Engineer: A tryptophan, set between a glycine and a proline, marks this site on a phage baseplate protein from Variovorax. The binder is a nanobody, numbered sequentially along its chain.

Target: MSSLADSDLLHVWETMRRQTLPRRAAALLAVVAPGMTSDQLAGMRLGERERRLLDLHARCFGPRLSCVADCPQCGETFEFELDARALSAGWPDPAEVAQPASIETHDYRVDMHLPTVADSIAASDGHDAAQAYTTLLQRCLVCTTPTGETVAPEALPPALLQEAAARMESADPAAELMISMPCPACDAVLNEPLDLCAFCWAEVEARAPRLLAEVHALASHYGWSEADILAMSRIRRDAYLGMVSS

Starting nanobody: QVQLVESGGGVVQPGRSLRLSCAASGFTGIITAMGWYRQAPGKQRELVASIYILIDKTNYADSVKGRFTISRDNSKNTMYLQMNSLKPEDTAVYYCARMVLVFGRSSAEHTYWGQGTQVTVSS

The predicted pose of the binder on its target:
């Protein structure tokens, strides 16, 4: 995986800033892995997407993930950091990810397909969380009766849908990262999801305005073009920025 | 496979000290918290001391503040509880525990427990 050039960062920032997090994640991965086809990206399992986003963050933005949590019991807000190397050490083996076995009951057969990047994007384009959930069910479940009639996943008993979700989660556990920790104020156990695309995008959002300010400072002072300034090595650009501010 | 093994318990007179150790093996991933709990006969397990790893903070039950100190040695993957000025009320089985970051919402064990070590404080 290559690093993220400054011009690529600006391009992703300006083109993806109004897009959903799953679409931003796909754009970032496409930029840093130019040998990956669009079909390979679209068909990528979500656990593999998260692994690649962790690597992208560590390589391009550093290994530290700055987190904020709110305790639902006492209302305490606190900050902590995760290390990408520690997360990588416990990462599930991608080679062990496989489609779950079908669920069969007296009334239904449920065939499951683990969600992909394309499924996540389609779900994120919905109007709200309920629409997103329905989209995922429709794309990932094939539900039939004993006579072979297709049934809408929404029509299944809730317990059966919960079983299907649990099997898919167990089959690709890296698709959702959960942090469990005690609240430092009240010792209640917190369970919070960790969204690696949100961390990567926060870095893009922080760096893009600073990069534009650097371009502005050098262009205003020396009359160089944006393209020439962005083509400079980081070391050389920093040296000139130091001369302008002194 | 994850194991936590306590040691250092025993019988002591009031006012004396003990140091408990908890050696860990088989852990992978991020440890979010570690701690000592105790359970006296006929009572519920209670928190004694904890280290909140991610925010680098320690916490103590009111009944042990100023007398007990929790610490760790990362090179030996070991946690300690220094117990000074022991009282009969401190008599209990002491357990070490570790909490870890998990993958998936529903499937992974969050907290691992040791087998316990007996501490008895009597005249």
């Amino acid at each position: 995986m290559s690093s993220l050039a400054d011009s690529d960062l600006l391009h992703v920032w300006e083109t993806m800033r109004r897009q959903t997090l799953p679409r931003r994640a796909a754009a970032l991965l496409a930029v840093v892995a130019p040998g990956m086809t669009s079909d390979q990206l679209a068909g990528m399992r979500l656990g593999e997407r998260e692994r690649r986003l962790l690597d992208l963050h560590a390589r391009c933005f550093g290994p530290r993930l700055s987190c904020v949590a709110d305790c639902p019991q006492c209302g305490e807000t606190f900050e902590f950091e995760l290390d990408a190397r520690a997360l990588s050490a416990g990462w599930p083996d991608p080679a062990e990810v496989a489609q779950p076995a079908s669920i069969e009951t007296h009334d239904y057969r449920v065939d499951m397909h683990l969600p992909t990047v394309a499924d996540s994007i389609a779900a994120s384009d919905g109007h709200d969380a309920a629409q997103a959930y329905t989209t995922l069910l429709q794309r990932c479940l094939v539900c039939t009766t004993p006579t072979g009639e297709t049934v809408a996943p929404e029509a299944l008993p809730p317990a059966l849908l919960q079983e299907a979700a649990a099997r898919m989660e167990s089959a690709d556990p890296a698709a959702e990262l959960m942090i469990s920790m005690p609240c430092p104020a009240c010792d209640a156990v917190l369970n919070e999801p960790l969204d690696l695309c949100a961390f990567c995008w926060a870095e893009v959002e922080a760096r893009a305005p600073r990069l534009l300010a650097e371009v502005h400072a050098l262009a205003s002072h020396y009359g160089w073009s944006e393209a020439d300034i962005l083509a400079m090595s980081r070391i050389r650009r920093d040296a000139y920025l130091g001369m302008v501010s002194s | 496979q994850v194991q936590l093994v306590e040691s250092g318990g025993g019988v002591v007179q009031p006012g004396r000290s003990l140091r408990l150790s908890c050696a860990a093996s088989g852990f992978t991933g991020i440890i979010t918290a570690m701690g000592w709990y105790r359970q006296a006969p006929g009572k519920q397990r209670e928190l004694v001391a904890s280290i909140y790893i991610l925010i680098d903070k320690t916490n103590y039950a009111d009944s042990v503040k100023g007398r007990f100190t929790i610490s760790r040695d990362n090179s030996k993957n070991t946690m300690y509880l220094q117990m000074n000025s022991l009282k009969p009320e401190d008599t209990a089985v002491y357990y070490c525990a570790r909490m870890v970051l998990v993958f998936g919402r529903s499937s992974a064990e969050h907290t691992y427990w040791g087998q316990g070590t007996q501490v008895t404080v009597s005249s």

Analyst: None of these binders has been made or assayed, so every structure and binding effect is a prediction. Each design is compared with the template, the best sequence so far.

Engineer: The starting nanobody has no reliable placement on the target, so its contacts are unknown. If it carried S106K in CDR3, would binding get stronger?

Analyst: No, predicted binding stays about the same. The placement remains uncertain, and the template keeps serine.

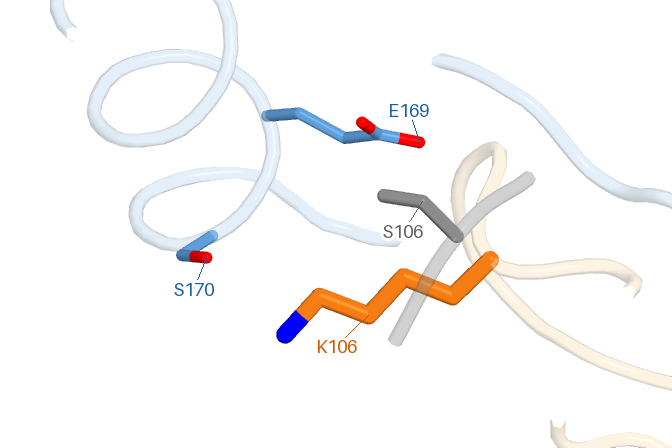
Binder change S106K, with the old side chain gray, the new one orange, and target E169 and S170 blue. Here and below, any dashes link polar atoms that lie close in one sampled model; only those that persist from model to model count as bonds in the text.

Engineer: Evaluate T32S in CDR1, again with no known contacts.

Analyst: Predicted affinity decreases, so threonine stays. Serine lacks a methyl group, but without a dependable pose its role is unclear.

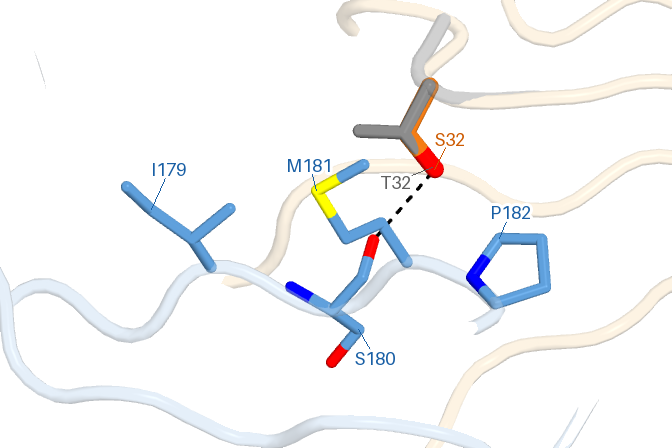
T32S beside target I179, S180, M181 and P182.

Engineer: Tell me whether Y52K, in CDR2 of the same unplaced template, gains or loses affinity.

Analyst: It is predicted to lose affinity and is dropped. This design has no settled pose either, so contacts cannot explain the loss.

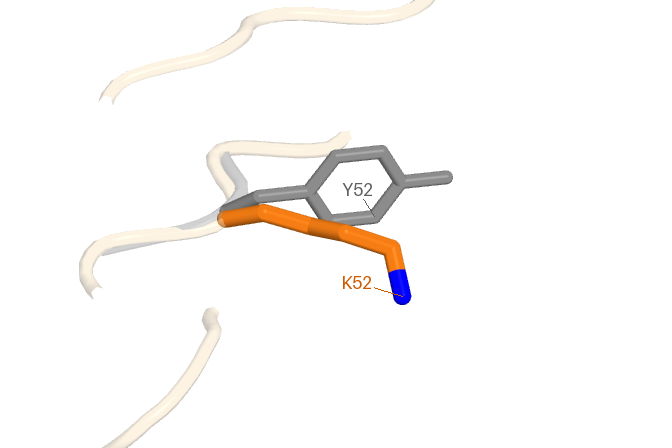
Y52K, with the old binder laid onto the new pose and no target residue close enough to draw.

Engineer: G104 in CDR3 also has no assignable partners. Would G104H strengthen binding?

Analyst: No, modelled binding is much the same, and the pose is still unresolved. Glycine stays.

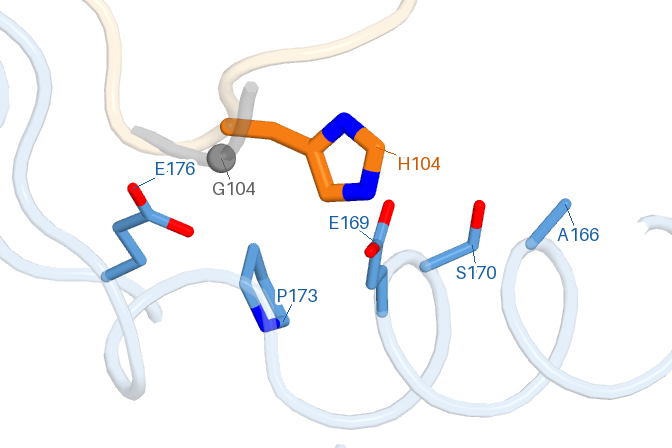
G104H near target E169, S170, P173 and E176.

Engineer: What is the effect of V100D, at another CDR3 position with unknown contacts?

Analyst: Computed affinity increases, and this becomes the template. The nanobody now has a credible pose, although D100 only grazes target S180, too little contact to explain the gain.

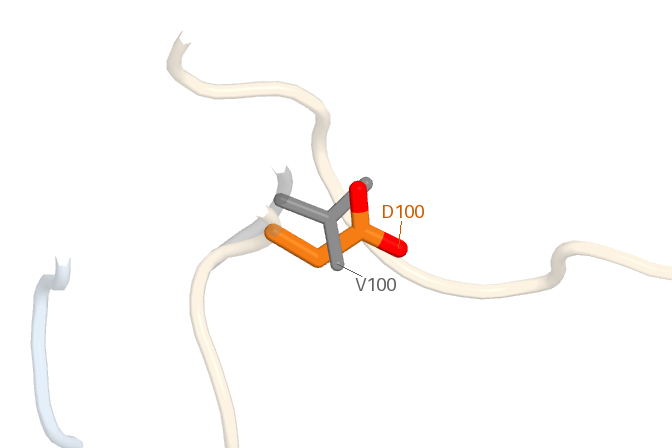
V100D, with no target residue near enough to show.

Engineer: In this template, binder G104 forms backbone-to-backbone hydrogen bonds with target P173 and E176. Does G104K gain or lose affinity?

Analyst: It loses predicted affinity, and the pose becomes uncertain again, so glycine stays. This close backbone approach may leave little room for a side chain. Histidine made no clear difference earlier, but that template had no defined interface to disturb.

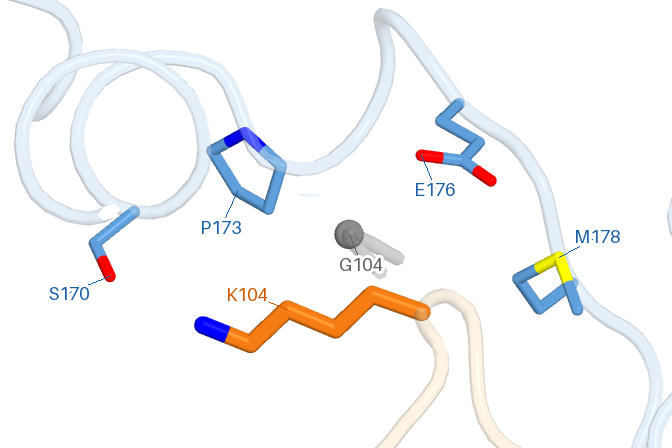
G104K near target S170, P173, E176 and M178.

Engineer: Binder Y52 rests on target P182 and P184 and hydrogen-bonds to D187. Would binding get stronger with Y52I?

Analyst: Yes, it is predicted to get much stronger, making this the template. I52 keeps both proline contacts without the D187 bond. Elsewhere, binder K57 bonds to the backbone of target P184, while binder M99 packs against target S180 and binder D100 pairs with its backbone. Binder H110 loses a hydrogen bond to S180. A compact hydrophobe probably seats better on the prolines than bulky tyrosine or charged lysine.

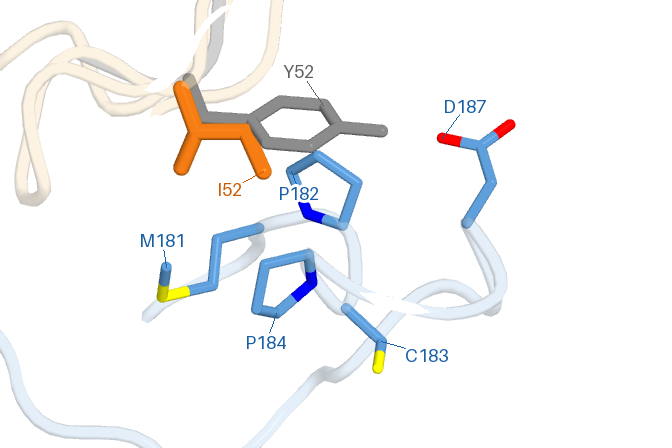
Y52I beside target P182, P184 and D187.

Engineer: R105 in CDR3 makes a salt bridge with target E176 and lies against M178. Evaluate R105T.

Analyst: Expected affinity decreases, so arginine stays. T105 touches both residues and hydrogen-bonds to target E169, but the salt bridge is gone. Binder L54 gains target I179 and M181, binder L101 trades target L194 for L177, and binder H110 stops packing against target N191. Losing the charge pair plausibly outweighs the additions.

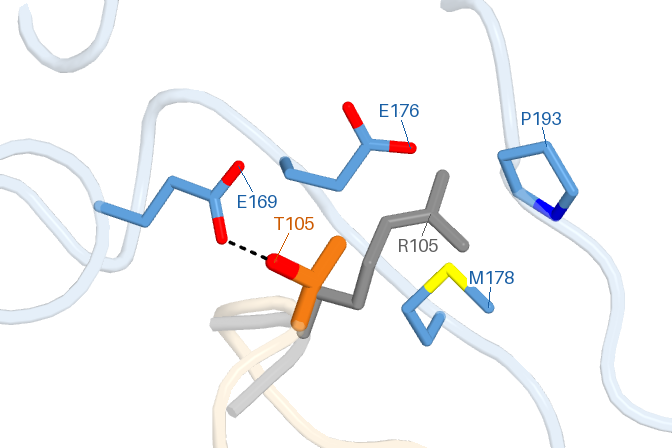
R105T with target E169, E176 and M178.

Engineer: F103 in CDR3 nestles among target G90, W91, P92, P173, A174 and L177. Tell me whether F103Y gains or loses affinity.

Analyst: It loses a great deal in the prediction and is set aside. Tyrosine hydrogen-bonds to the backbone of target L87 and G90 and keeps the packing except for A174. Binder N59 gains a bond to the target P184 backbone, and binder H110 meets target S180. However, binder D100 loses its backbone bond to S180, and binder L101 leaves target L82 and L194. Accommodating the hydroxyl seems to shift CDR3 off its other supports.

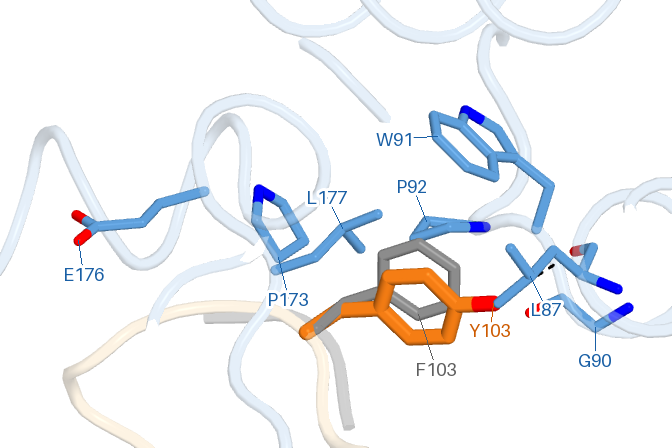
F103Y among target L87, G90, W91, P92 and P173.

Engineer: Binder T32 now touches target I179 and hydrogen-bonds to the S180 backbone. If the binder carried T32F, would it bind more strongly?

Analyst: No, modelled binding weakens sharply and no reliable pose remains, so threonine stays. Phenylalanine cannot make that side-chain bond and is probably too large. Since serine also fared worse, the position may need a small side chain with both hydroxyl and methyl.

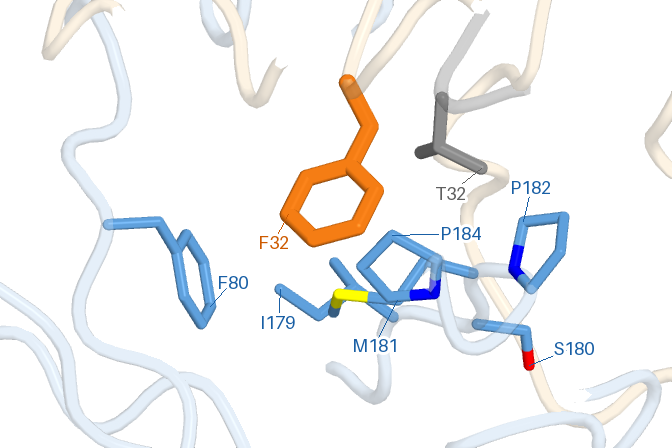
T32F near target F80, I179, S180 and M181.

Engineer: T111 in CDR3 only brushes target V189. How does T111V affect affinity?

Analyst: Predicted affinity increases, and this becomes the template. V111 now packs against V189. Replacing a hydroxyl with a methyl preserves the branched shape and likely suits that nonpolar neighbor better.

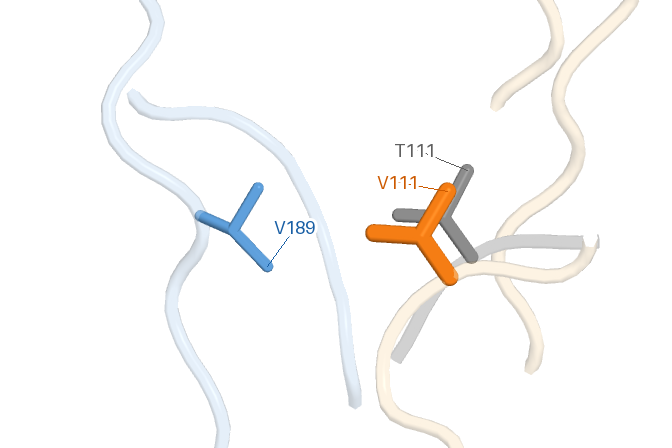
T111V beside target V189.

Engineer: M99 in CDR3 lies across target S180, M181, P182 and V189. Does M99L gain or lose affinity?

Analyst: It is computed to lose heavily, so methionine stays. L99 touches the same residues, but binder V111 loses its packing with V189. Branched leucine may fit less easily than flexible methionine, though the contacts hardly explain so large a drop.

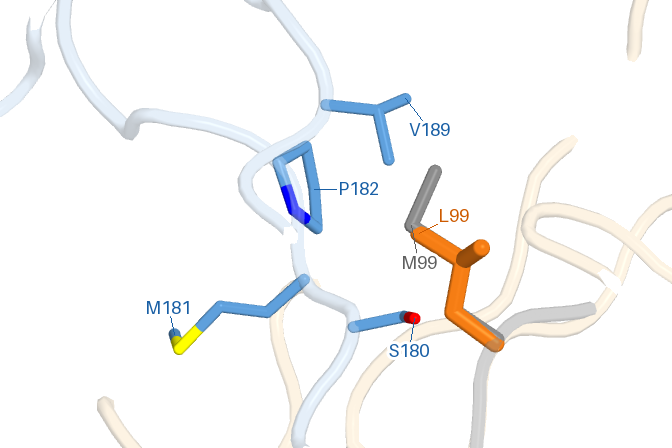
M99L against target S180, M181, P182 and V189.

Engineer: L54 in CDR2 contacts target F80 and L82. Would L54P make binding stronger?

Analyst: No, predicted binding is far weaker, and leucine stays. The nanobody can no longer be placed with confidence. Proline probably sacrifices hydrophobic reach and may distort the loop.

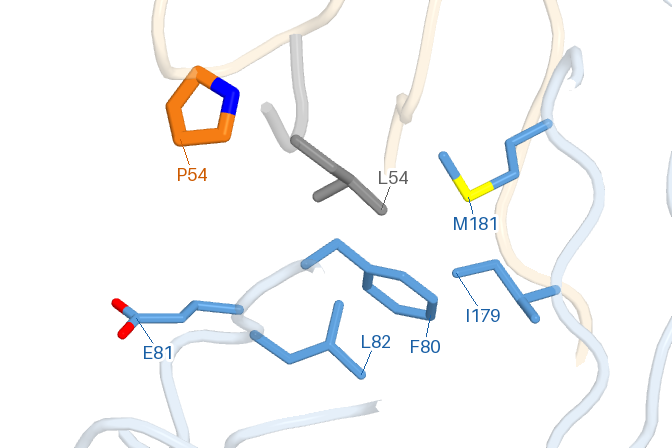
L54P laid onto the earlier design's pose, near target F80, L82, I179 and M181.

Engineer: Evaluate F103V, which replaces the binder ring lodged between target W91, P173 and their neighbors.

Analyst: Computed affinity falls steeply, so phenylalanine stays. V103 reaches only P173. Binder T32 and L101 lose their packing with target I179 and L82, respectively, and binder D100 loses its backbone bond to target S180. Valine appears too small for this pocket, just as tyrosine appears too long or polar.

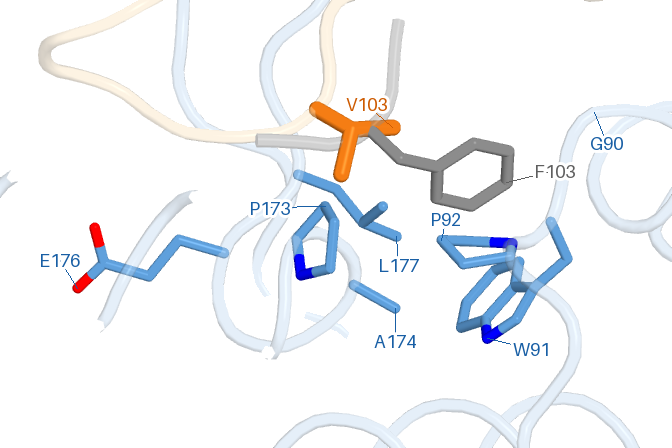
F103V among target G90, W91, P92, P173 and L177.

Engineer: Which design ranks highest overall?

Analyst: The one carrying Y52I/V100D/T111V. Its predicted binding is far better than that of the start, and its interface is modelled with confidence.

Its sequence: QVQLVESGGGVVQPGRSLRLSCAASGFTGIITAMGWYRQAPGKQRELVASIIILIDKTNYADSVKGRFTISRDNSKNTMYLQMNSLKPEDTAVYYCARMDLVFGRSSAEHVYWGQGTQVTVSS

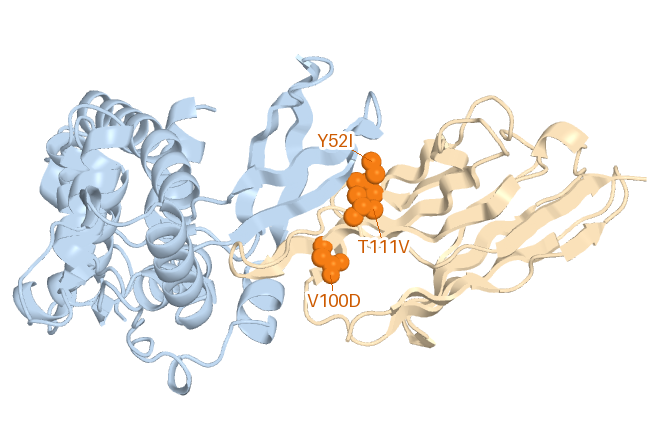
The whole final complex, with the target pale blue, the binder pale orange, and the Y52I/V100D/T111V side chains as orange spheres.

Engineer: What does this target want from a binder?

Analyst: The predictions favor backbone pairing surrounded by closely fitted nonpolar side chains. Binder D100 and V102 pair with the target strand at S180 and M178, and binder G104 continues the bonding to target P173 and E176. Aspartate outranks valine at binder position 100, for unclear reasons.

The pocket at target W91 favors phenylalanine at binder position 103. The binder also does best with compact I52 on the target prolines, L54 against target F80 and L82, and flexible M99 and nonpolar V111 at target V189. Its favored polar side chains include T32, bonding to the target backbone, and R105, opposite target E176.

The predictions argue against lysine at binder positions 52 or 104, proline at 54, leucine at 99, threonine at 105, and either enlarging or shrinking the side chains at 32 and 103, even when the change brings new hydrogen bonds.